# Refining a minibinder against a Strongyloidea oxidoreductase

The starting design is a 63-residue minibinder with three strands and a helix. Its target is a Strongyloidea oxidoreductase of the short chain dehydrogenase/reductase family, possibly a single domain of it.

Target sequence: MRNGILNAVEQTSPNMRARPRPRPRCVNHLSHFVISRQLRSLLARNAPSRIIFVSSICYNWYPLDFSDLQATNYGDSYLQYSRSKLMNHMTAFKLAREKEDGVTVNVLEPGVIETKLLRRGGYTGGPVKDGSYASVHLVMSDELKDTTASYFNHRGNKITSLSSDSTDTSQQDRLWEMSEEICKKFGINF

Starting design: MSDFMYIPYKDPEDKKDKVFFIDIDEGIVYRLSEDKKMTPLEIEIFEKLPDLMELLKEISKEL

Co-folded model of the target and the binder:
């Protein structure tokens, strides 16, 4: 099977294969961390460039517990999901301030309907409809070209009342260092 | 409960807004373009991602 190199038109997947959902975990945040950092120099060479992380309205429901970032045996899936989204905010904001290289990094709560449409189009091999990324389109505007370290809802409105856990640079740095230590154990360097 | 990343960009040939869509949950990258020719940026992204996604899969097994 070919590895995820395709547009939705060139690959056809049965609807049944689109059903499984992995549990929210620190691993999902680690994927954002690794992918964004590994692509950063490429995006900087093609500046101006943008990276958009996905969050949710639940991102501020539970604080991080740095002694148990994995929370893998915890029974409350909403707590695990909430913390993964908080970590996405923290990493996006650290990425945004780490370098001034023409790469902006923002966080978006996408619309529930548009994300369903996007996966549906991709899994059936049909064209992806404009409505499938409508909220992303709103934050792609030229007026926002220099905007970074910001959070937008699915209507394109900037959310300015951010949780202190997401904006605390000491906590962002701590999460970053822990994420690098995990990556280093697997031979990933930045 | 979905986990995505987006990399929006402006296509240098037709000046239209386009998006790379990365489905973190499924490990799939979508190039949201009907144009069969890839730009140099798109080629470089698609050359890096398969090895990276395989590495992330190994990490998830250990954690």
């Amino acid at each position: 099977m070919r590895n995820g190199i395709l547009n939705a038109v060139e690959q056809t997947s049965p609807n049944m294969r689109a059903r499984p959902r992995p549990r929210p975990r620190c691993v999902n945040h680690l994927s954002h961390f690794v992918i964004s950092r590994q692509l950063r120099s490429l995006l900087a060479r093609n500046a101006p460039s943008r990276i958009i992380f996905v969050s949710s309205i639940c991102y501020n429901w539970y604080p991080l517990d740095f002694s148990d970032l994995q929370a893998t045996n915890y029974g409350d899936s909403y707590l695990q999901y909430s913390r993964s989204k908080l970590m996405n905010h923290m990493t996006a904001f650290k990425l945004a301030r780490e370098k001034e290289d023409g790469v902006t990094v923002n966080v978006l709560e996408p619309g529930v309907i548009e994300t369903k449409l996007l996966r549906r189009g991709g899994y059936t091999g049909g064209p992806v409809k404009d409505g499938s990324y409508a909220s992303v389109h709103l934050v792609m505007s030229d007026e926002l070209k220099d905007t970074t370290a910001s959070y937008f809802n699915h209507r394109g409105n900037k959310i300015t009342s951010l949780s202190s856990d997401s904006t605390d640079t000491s906590q962002q740095d701590r999460l970053w260092e822990m994420s690098e230590e995990i990556c280093k154990k697997f031979g990933i360097n930045f | 409960m979905s986990d995505f990343m987006y990399i929006p960009y402006k296509d240098p040939e037709d000046k239209k807004d386009k998006v790379f869509f990365i489905d973190i949950d499924e490990g799939i990258v979508y190039r949201l373009s009907e144009d069969k020719k890839m730009t140099p940026l798109e080629i470089e992204i698609f050359e890096k991602l398969p090895d990276l996604m395989e590495l992330l899969k190994e990490i998830s097994k250990e954690l």

The binder's first strand pairs with a target strand, F4 and Y6 forming backbone hydrogen bonds with target V54 and I52. Its helix lies across target V34, I35, L39 and L42 and reaches target F186 and I188.

All structures and binding effects described here are computed, not measured. Each step modifies the running best, and its substitutions are carried forward only if predicted binding improves.

## Step 1: Y6→D + S33→T

Binder Y6 rests against target I52, V54, L118 and V136, while S33, in a loop, has no stable contact. In this binder, the pair is predicted to reduce binding sharply. The variant cannot be placed reliably on the target. A charge among hydrophobic side chains is the likely cause, though this step does not separate the substitutions.

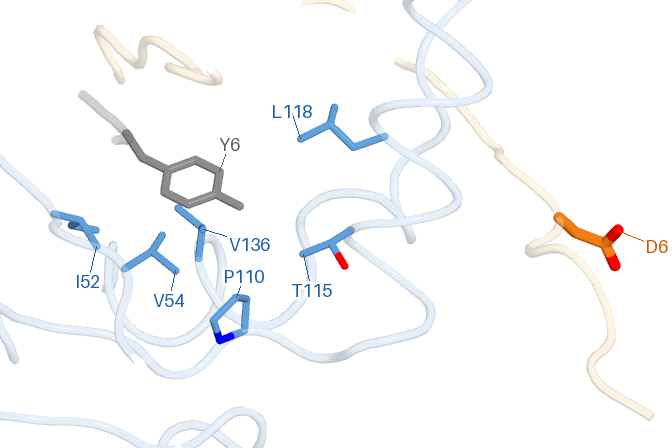
Y6→D laid onto the earlier pose near target I52, V54, L118 and V136, with the old side chain gray, the new one orange and target residues blue. Dashes in these pictures mark polar contacts in a single prediction; the text counts only contacts that most of the models share.

## Step 2: Y6→F

This removes only the hydroxyl from the ring lying on target I52, V54, L118 and V136. Against the target, the variant is predicted to perform on par with the running best. F6 keeps these contacts and the backbone bond, so the hydroxyl appears dispensable.

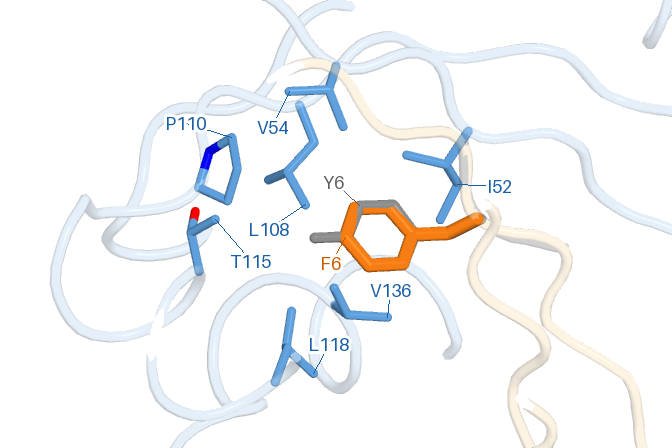
Y6→F beside target I52, V54, L118 and V136.

## Step 3: Y6→F + F46→Y

The same strand substitution is joined by one in the helix, where F46 touches target I5 and L6. The pair yields a binder expected to grip the target about as firmly as the running best. Y46 has no lasting contact and F6 loses target L118, suggesting that these contacts contribute little.

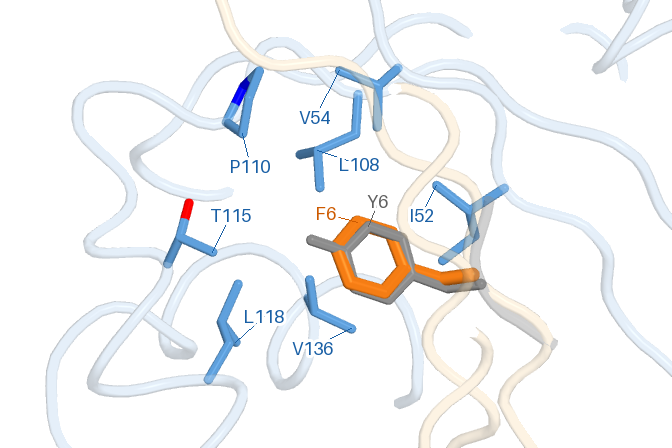
Y6→F among target I52, V54, L108 and V136.

## Step 4: D25→P

Binder loop residue D25 forms a hydrogen bond with target N28 and a salt bridge with target R119. With D25→P, the modelled hold on the target is essentially unchanged. The binder shifts, and proline only grazes target R23. The lost polar bonds may be worth little, as is common where water competes for them.

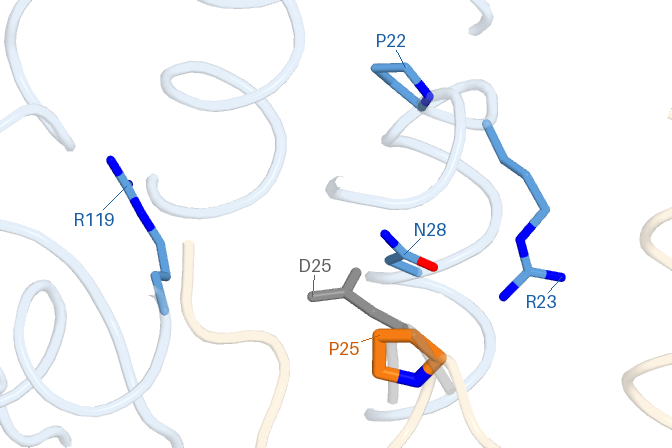
D25→P near target R23, N28 and R119.

## Step 5: I22→F

I22, on the binder's second strand, touches target I35. In this binder, I22→F does not appreciably alter predicted binding. The larger ring also reaches target L39, but the binder moves and its L41 leaves target L42, so gains and losses may cancel.

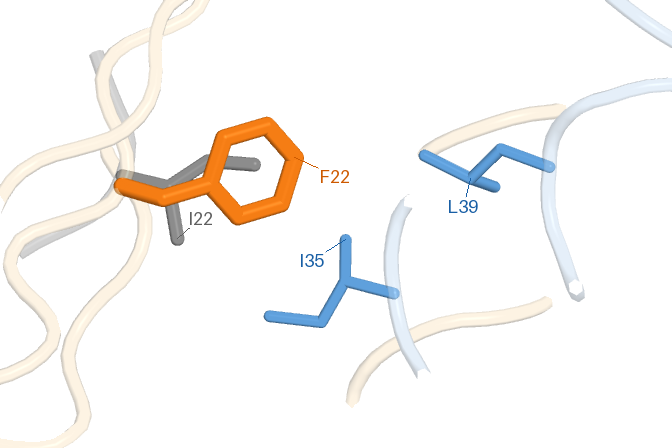
I22→F with target I35 and L39.

## Step 6: M5→I + D25→E

M5, on the first strand, meets target H32, I35 and S36, and D25 bonds to target N28 and R119. The variant's computed performance is level with the running best. Binder I5 trades target S36 for F53, while E25 merely brushes target N28. A branched hydrophobic side chain seems an adequate replacement for methionine.

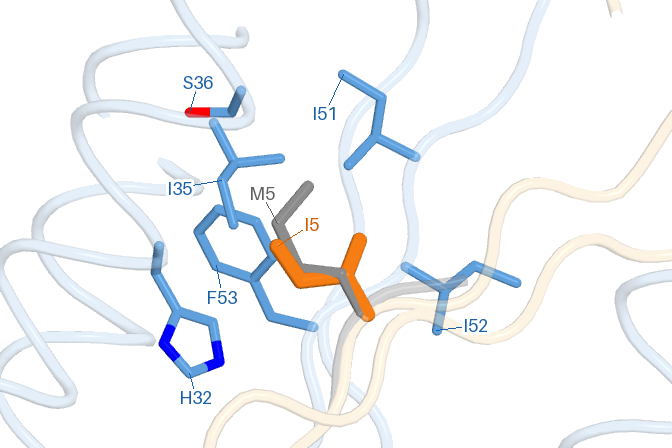
M5→I beside target H32, I35, S36 and F53.

## Step 7: K10→Y + I24→S

K10, on the first strand, scarcely reaches target D142, while loop residue I24 leans on target N28 and S31. The pair yields a binder predicted to grip less firmly than the running best. Y10 finds no stable partner, and S24 hydrogen-bonds to target R23 and H32. These bonds may not repay the lost isoleucine packing, though either substitution could be responsible.

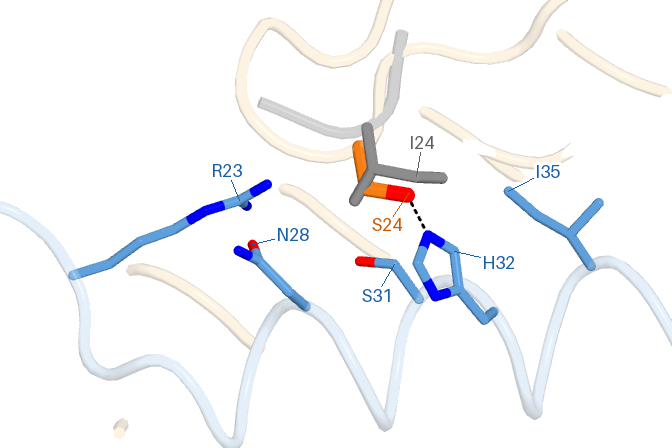
I24→S among target R23, N28, S31 and H32.

## Step 8: Y6→D

Aspartate replaces the ring that covers target I52, V54, L118 and V136, this time with no other change. With Y6→D, the predicted hold loosens greatly. No dependable pose emerges, so this substitution is enough to account for step 1. Burying a carboxylate here probably strips away its water without supplying a polar partner.

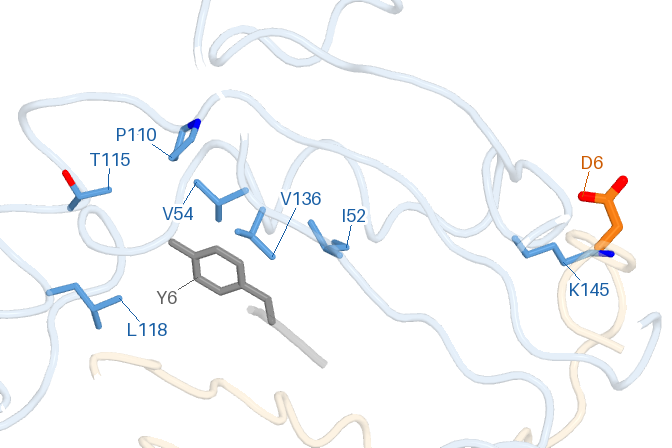
Y6→D laid onto the earlier pose, near target I52, V54, L118 and V136.

## Step 9: F4→I + E62→A

Binder F4 bonds through its backbone to target H32 and V54 and lies against target V54, T115 and R119. E62, late in the helix, touches target F186. In this binder, the pair leaves computed binding about the same. I4 retains only its bond and packing with target V54, and A62 still meets target F186. Strand pairing may matter more at position 4 than the ring does.

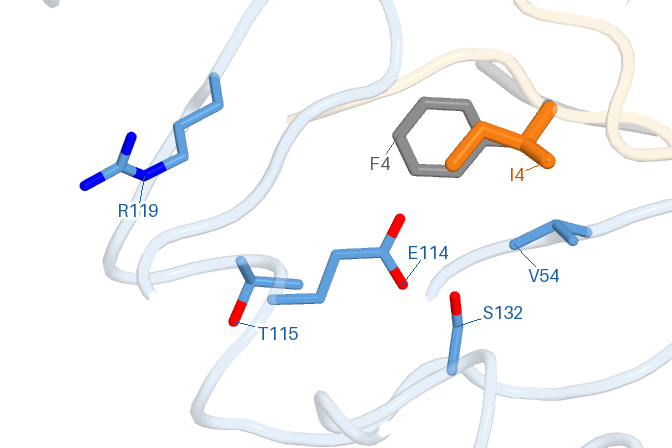
F4→I near target V54, T115 and R119.

## Step 10: K10→R + I45→E

K10 lies just within reach of target D142, and helix residue I45 sits on target L42. Against the target, the variant is predicted to perform far worse than the running best. In a shifted pose, R10 gains a salt bridge to target D142, while E45 stays against target L42. Pressing a charge onto leucine is the likelier cost, although it is not tested alone.

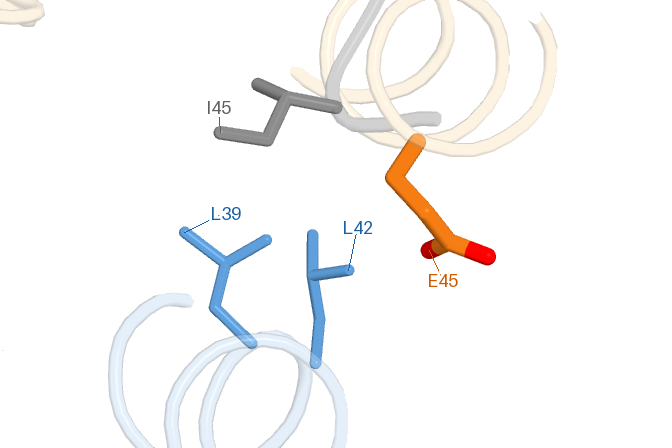
I45→E beside target L39 and L42.

## Step 11: F4→D + Y6→E

Both binder rings sit on the paired strand, covering target I52, V54 and their neighbours. The substitutions yield a binder expected to grip far less firmly than the running best. No reliable pose is found. Acidic side chains presumably suit this nonpolar surface poorly, as in step 8, though the share of each is unknown.

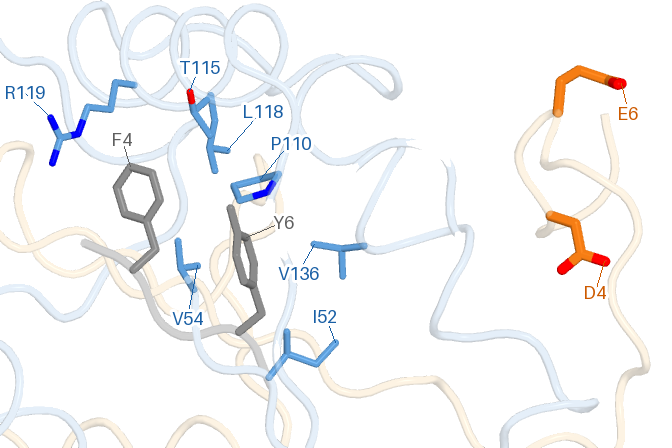
F4→D + Y6→E laid onto the earlier pose, near target I52, V54, L118 and R119.

## Step 12: Y6→R + F46→H

Y6 occupies the hydrophobic patch around target I52, and F46 touches target I5 and L6. With this pair, the modelled hold loosens. The binder shifts and H46 has no stable contact. R6 keeps the backbone bond, touches target I52 and L108, and forms a salt bridge with target E114. Arginine's long stem and paired charge may explain why the loss is smaller than with aspartate.

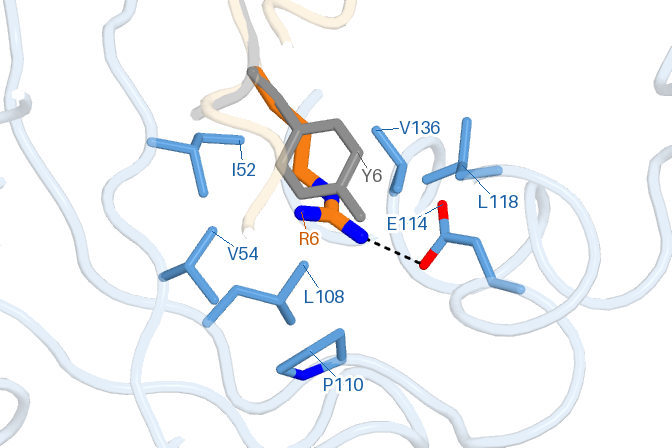
Y6→R among target I52, L108 and E114.

## Step 13: Y9→I + D25→Y

Y9, on the first strand, only skims target M140, while D25 bonds to target N28 and R119. In this binder, the pair boosts predicted binding, and the variant becomes the running best. I9 has no stable contact, and Y25 just grazes target R21 and R23. The binder resettles, bringing P8 onto target V139 and K10 to the backbone of target M140. The substituted residues' own contacts do not explain the gain.

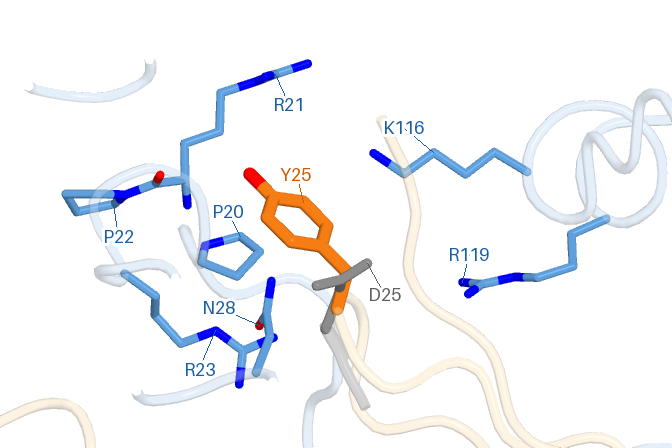
D25→Y near target R21, R23, N28 and R119.

## Step 14: F4→Y + L55→I

F4 now rests on target V54 alone, with its backbone bonds intact, and helix residue L55 touches target I188. The variant is computed to perform worse than the running best. Y4 adds target L118 and I55 keeps target I188, while a shift separates binder P8 from target V139. The contacts offer no clear cause.

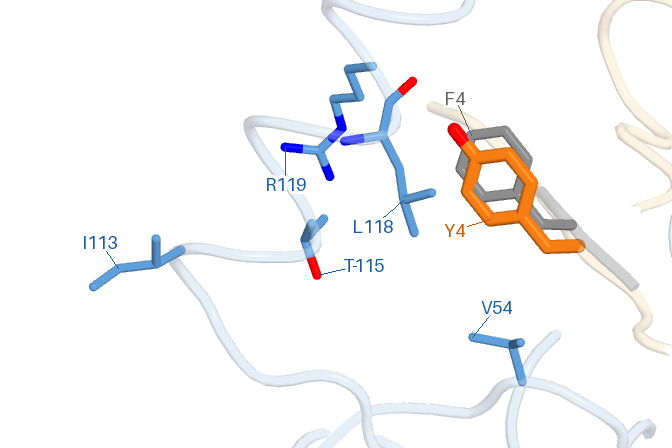
F4→Y beside target V54, T115 and L118.

## Step 15: Y6→F + P8→V

Y6 now touches target I52, V54 and S135, and P8, further along the strand, meets target R50, I52 and V139. The pair yields a binder predicted to grip more firmly than the running best, and both substitutions are kept. V8 forms a backbone hydrogen bond with target R50, and in the adjusted pose I9 reaches target L42 and L43. Valine has the backbone NH that proline lacks, which plausibly extends the strand pairing. Y6→F was neutral earlier, but P8→V is not tested alone.

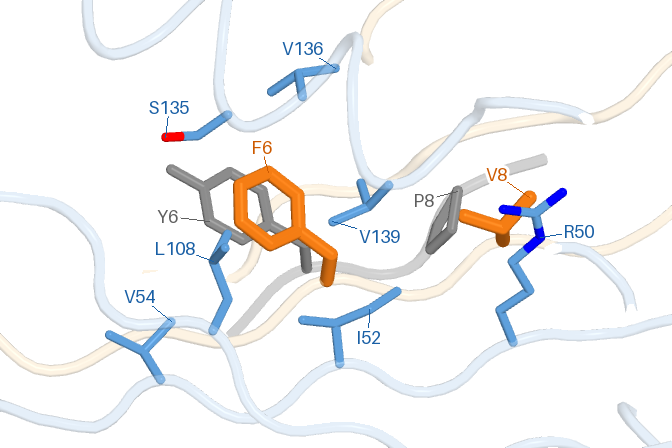
Y6→F + P8→V with target R50, I52, V54 and V139.

## Step 16: M5→I + Y25→Q

M5 lies against target H32, I35 and F53, while Y25 brushes target R23 and P24. With this pair, the expected hold is much the same. Binder I5 keeps methionine's partners, and Q25 only skims target R19. As in step 6, either hydrophobic side chain seems to serve at position 5.

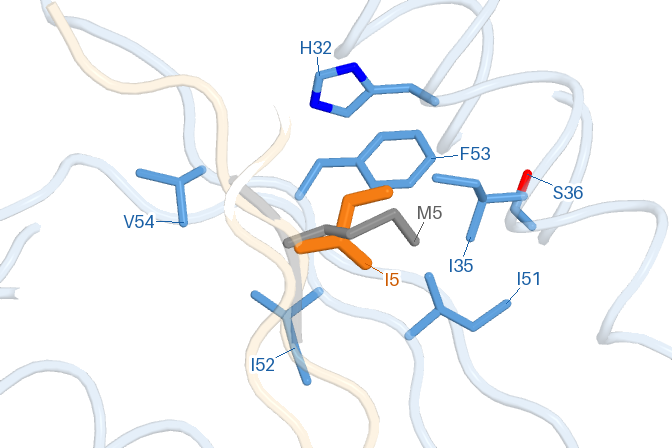
M5→I among target H32, I35 and F53.

## Step 17: Y25→K + L49→F

Y25 makes glancing contact with target R23 and P24, as helix residue L49 does with target I35 and L39. In this binder, the pair has no clear effect on predicted binding. K25 has no stable partner, while F49 settles onto target I35 and L39. Binder I7 loses target L39 and I51 as the pose moves, so packing may simply be redistributed.

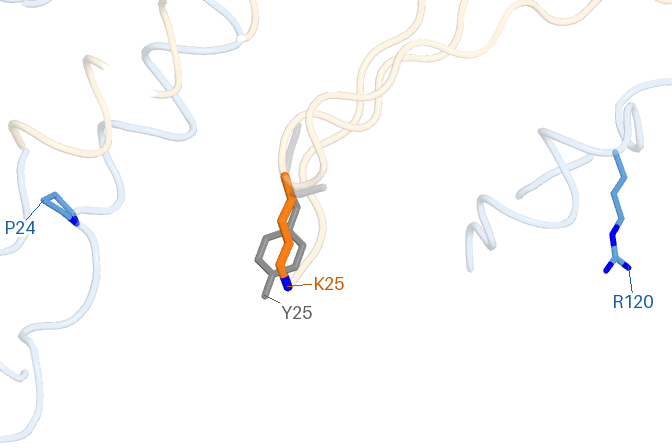
Y25→K near target P24 and R120.

## Step 18: P50→V

P50 sits within the binder's helix and has no lasting target contact. Against the target, the variant is predicted to perform better than the running best, and replaces it. The pose adjusts, and V50 meets target M16. The gain may come from this hydrophobic contact, from restoring a backbone NH to the helix, or from both.

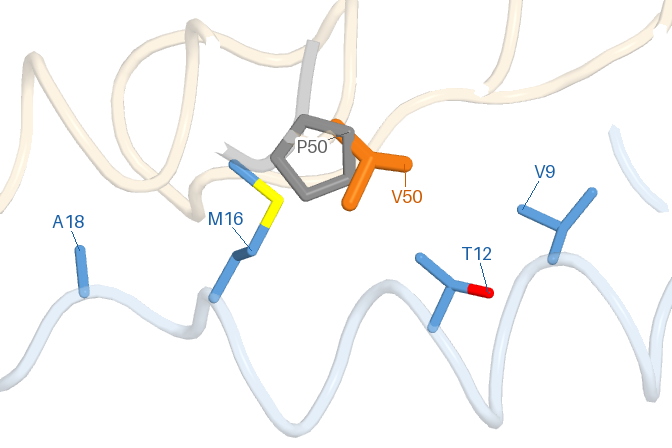
P50→V beside target V9, T12, M16 and A18.

## The final design and what the target wants

The overall best carries Y6→F + P8→V + Y9→I + D25→Y + P50→V. It is predicted to bind far better than the starting design, with a confidently modelled interface.

Final design: MSDFMFIVIKDPEDKKDKVFFIDIYEGIVYRLSEDKKMTPLEIEIFEKLVDLMELLKEISKEL

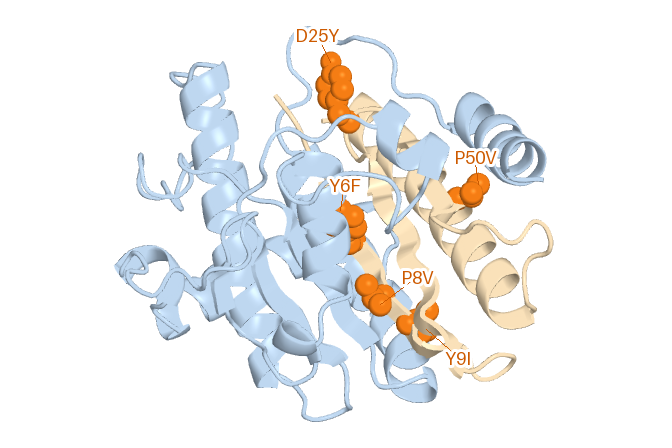
The final complex, with the target pale blue, the binder pale orange and side chains that differ from the start as orange spheres.

The predictions favor a hydrophobic first strand whose positions 4, 6 and 8 pair with the backbone of target V54, I52 and R50. Position 6 does best with phenylalanine or tyrosine. Position 4 accepts phenylalanine or isoleucine, position 5 methionine or isoleucine, and position 8 appears to benefit from a residue such as valine that can donate a backbone hydrogen bond.

Along the binder's helix, they favor nonpolar side chains: I45 on target L42, L52 and L56 around target I35, and valine in place of proline at position 50, beside target M16. Loop position 25 tolerates varied chemistry and does not need its original salt bridge.

Above all, the predictions argue against charge on the hydrophobic faces. The evidence is direct for aspartate at binder position 6, and comes from paired substitutions at positions 4 and 45. Extra contacts alone are a poor guide, since several variants gain hydrogen bonds or salt bridges while their predicted binding falls.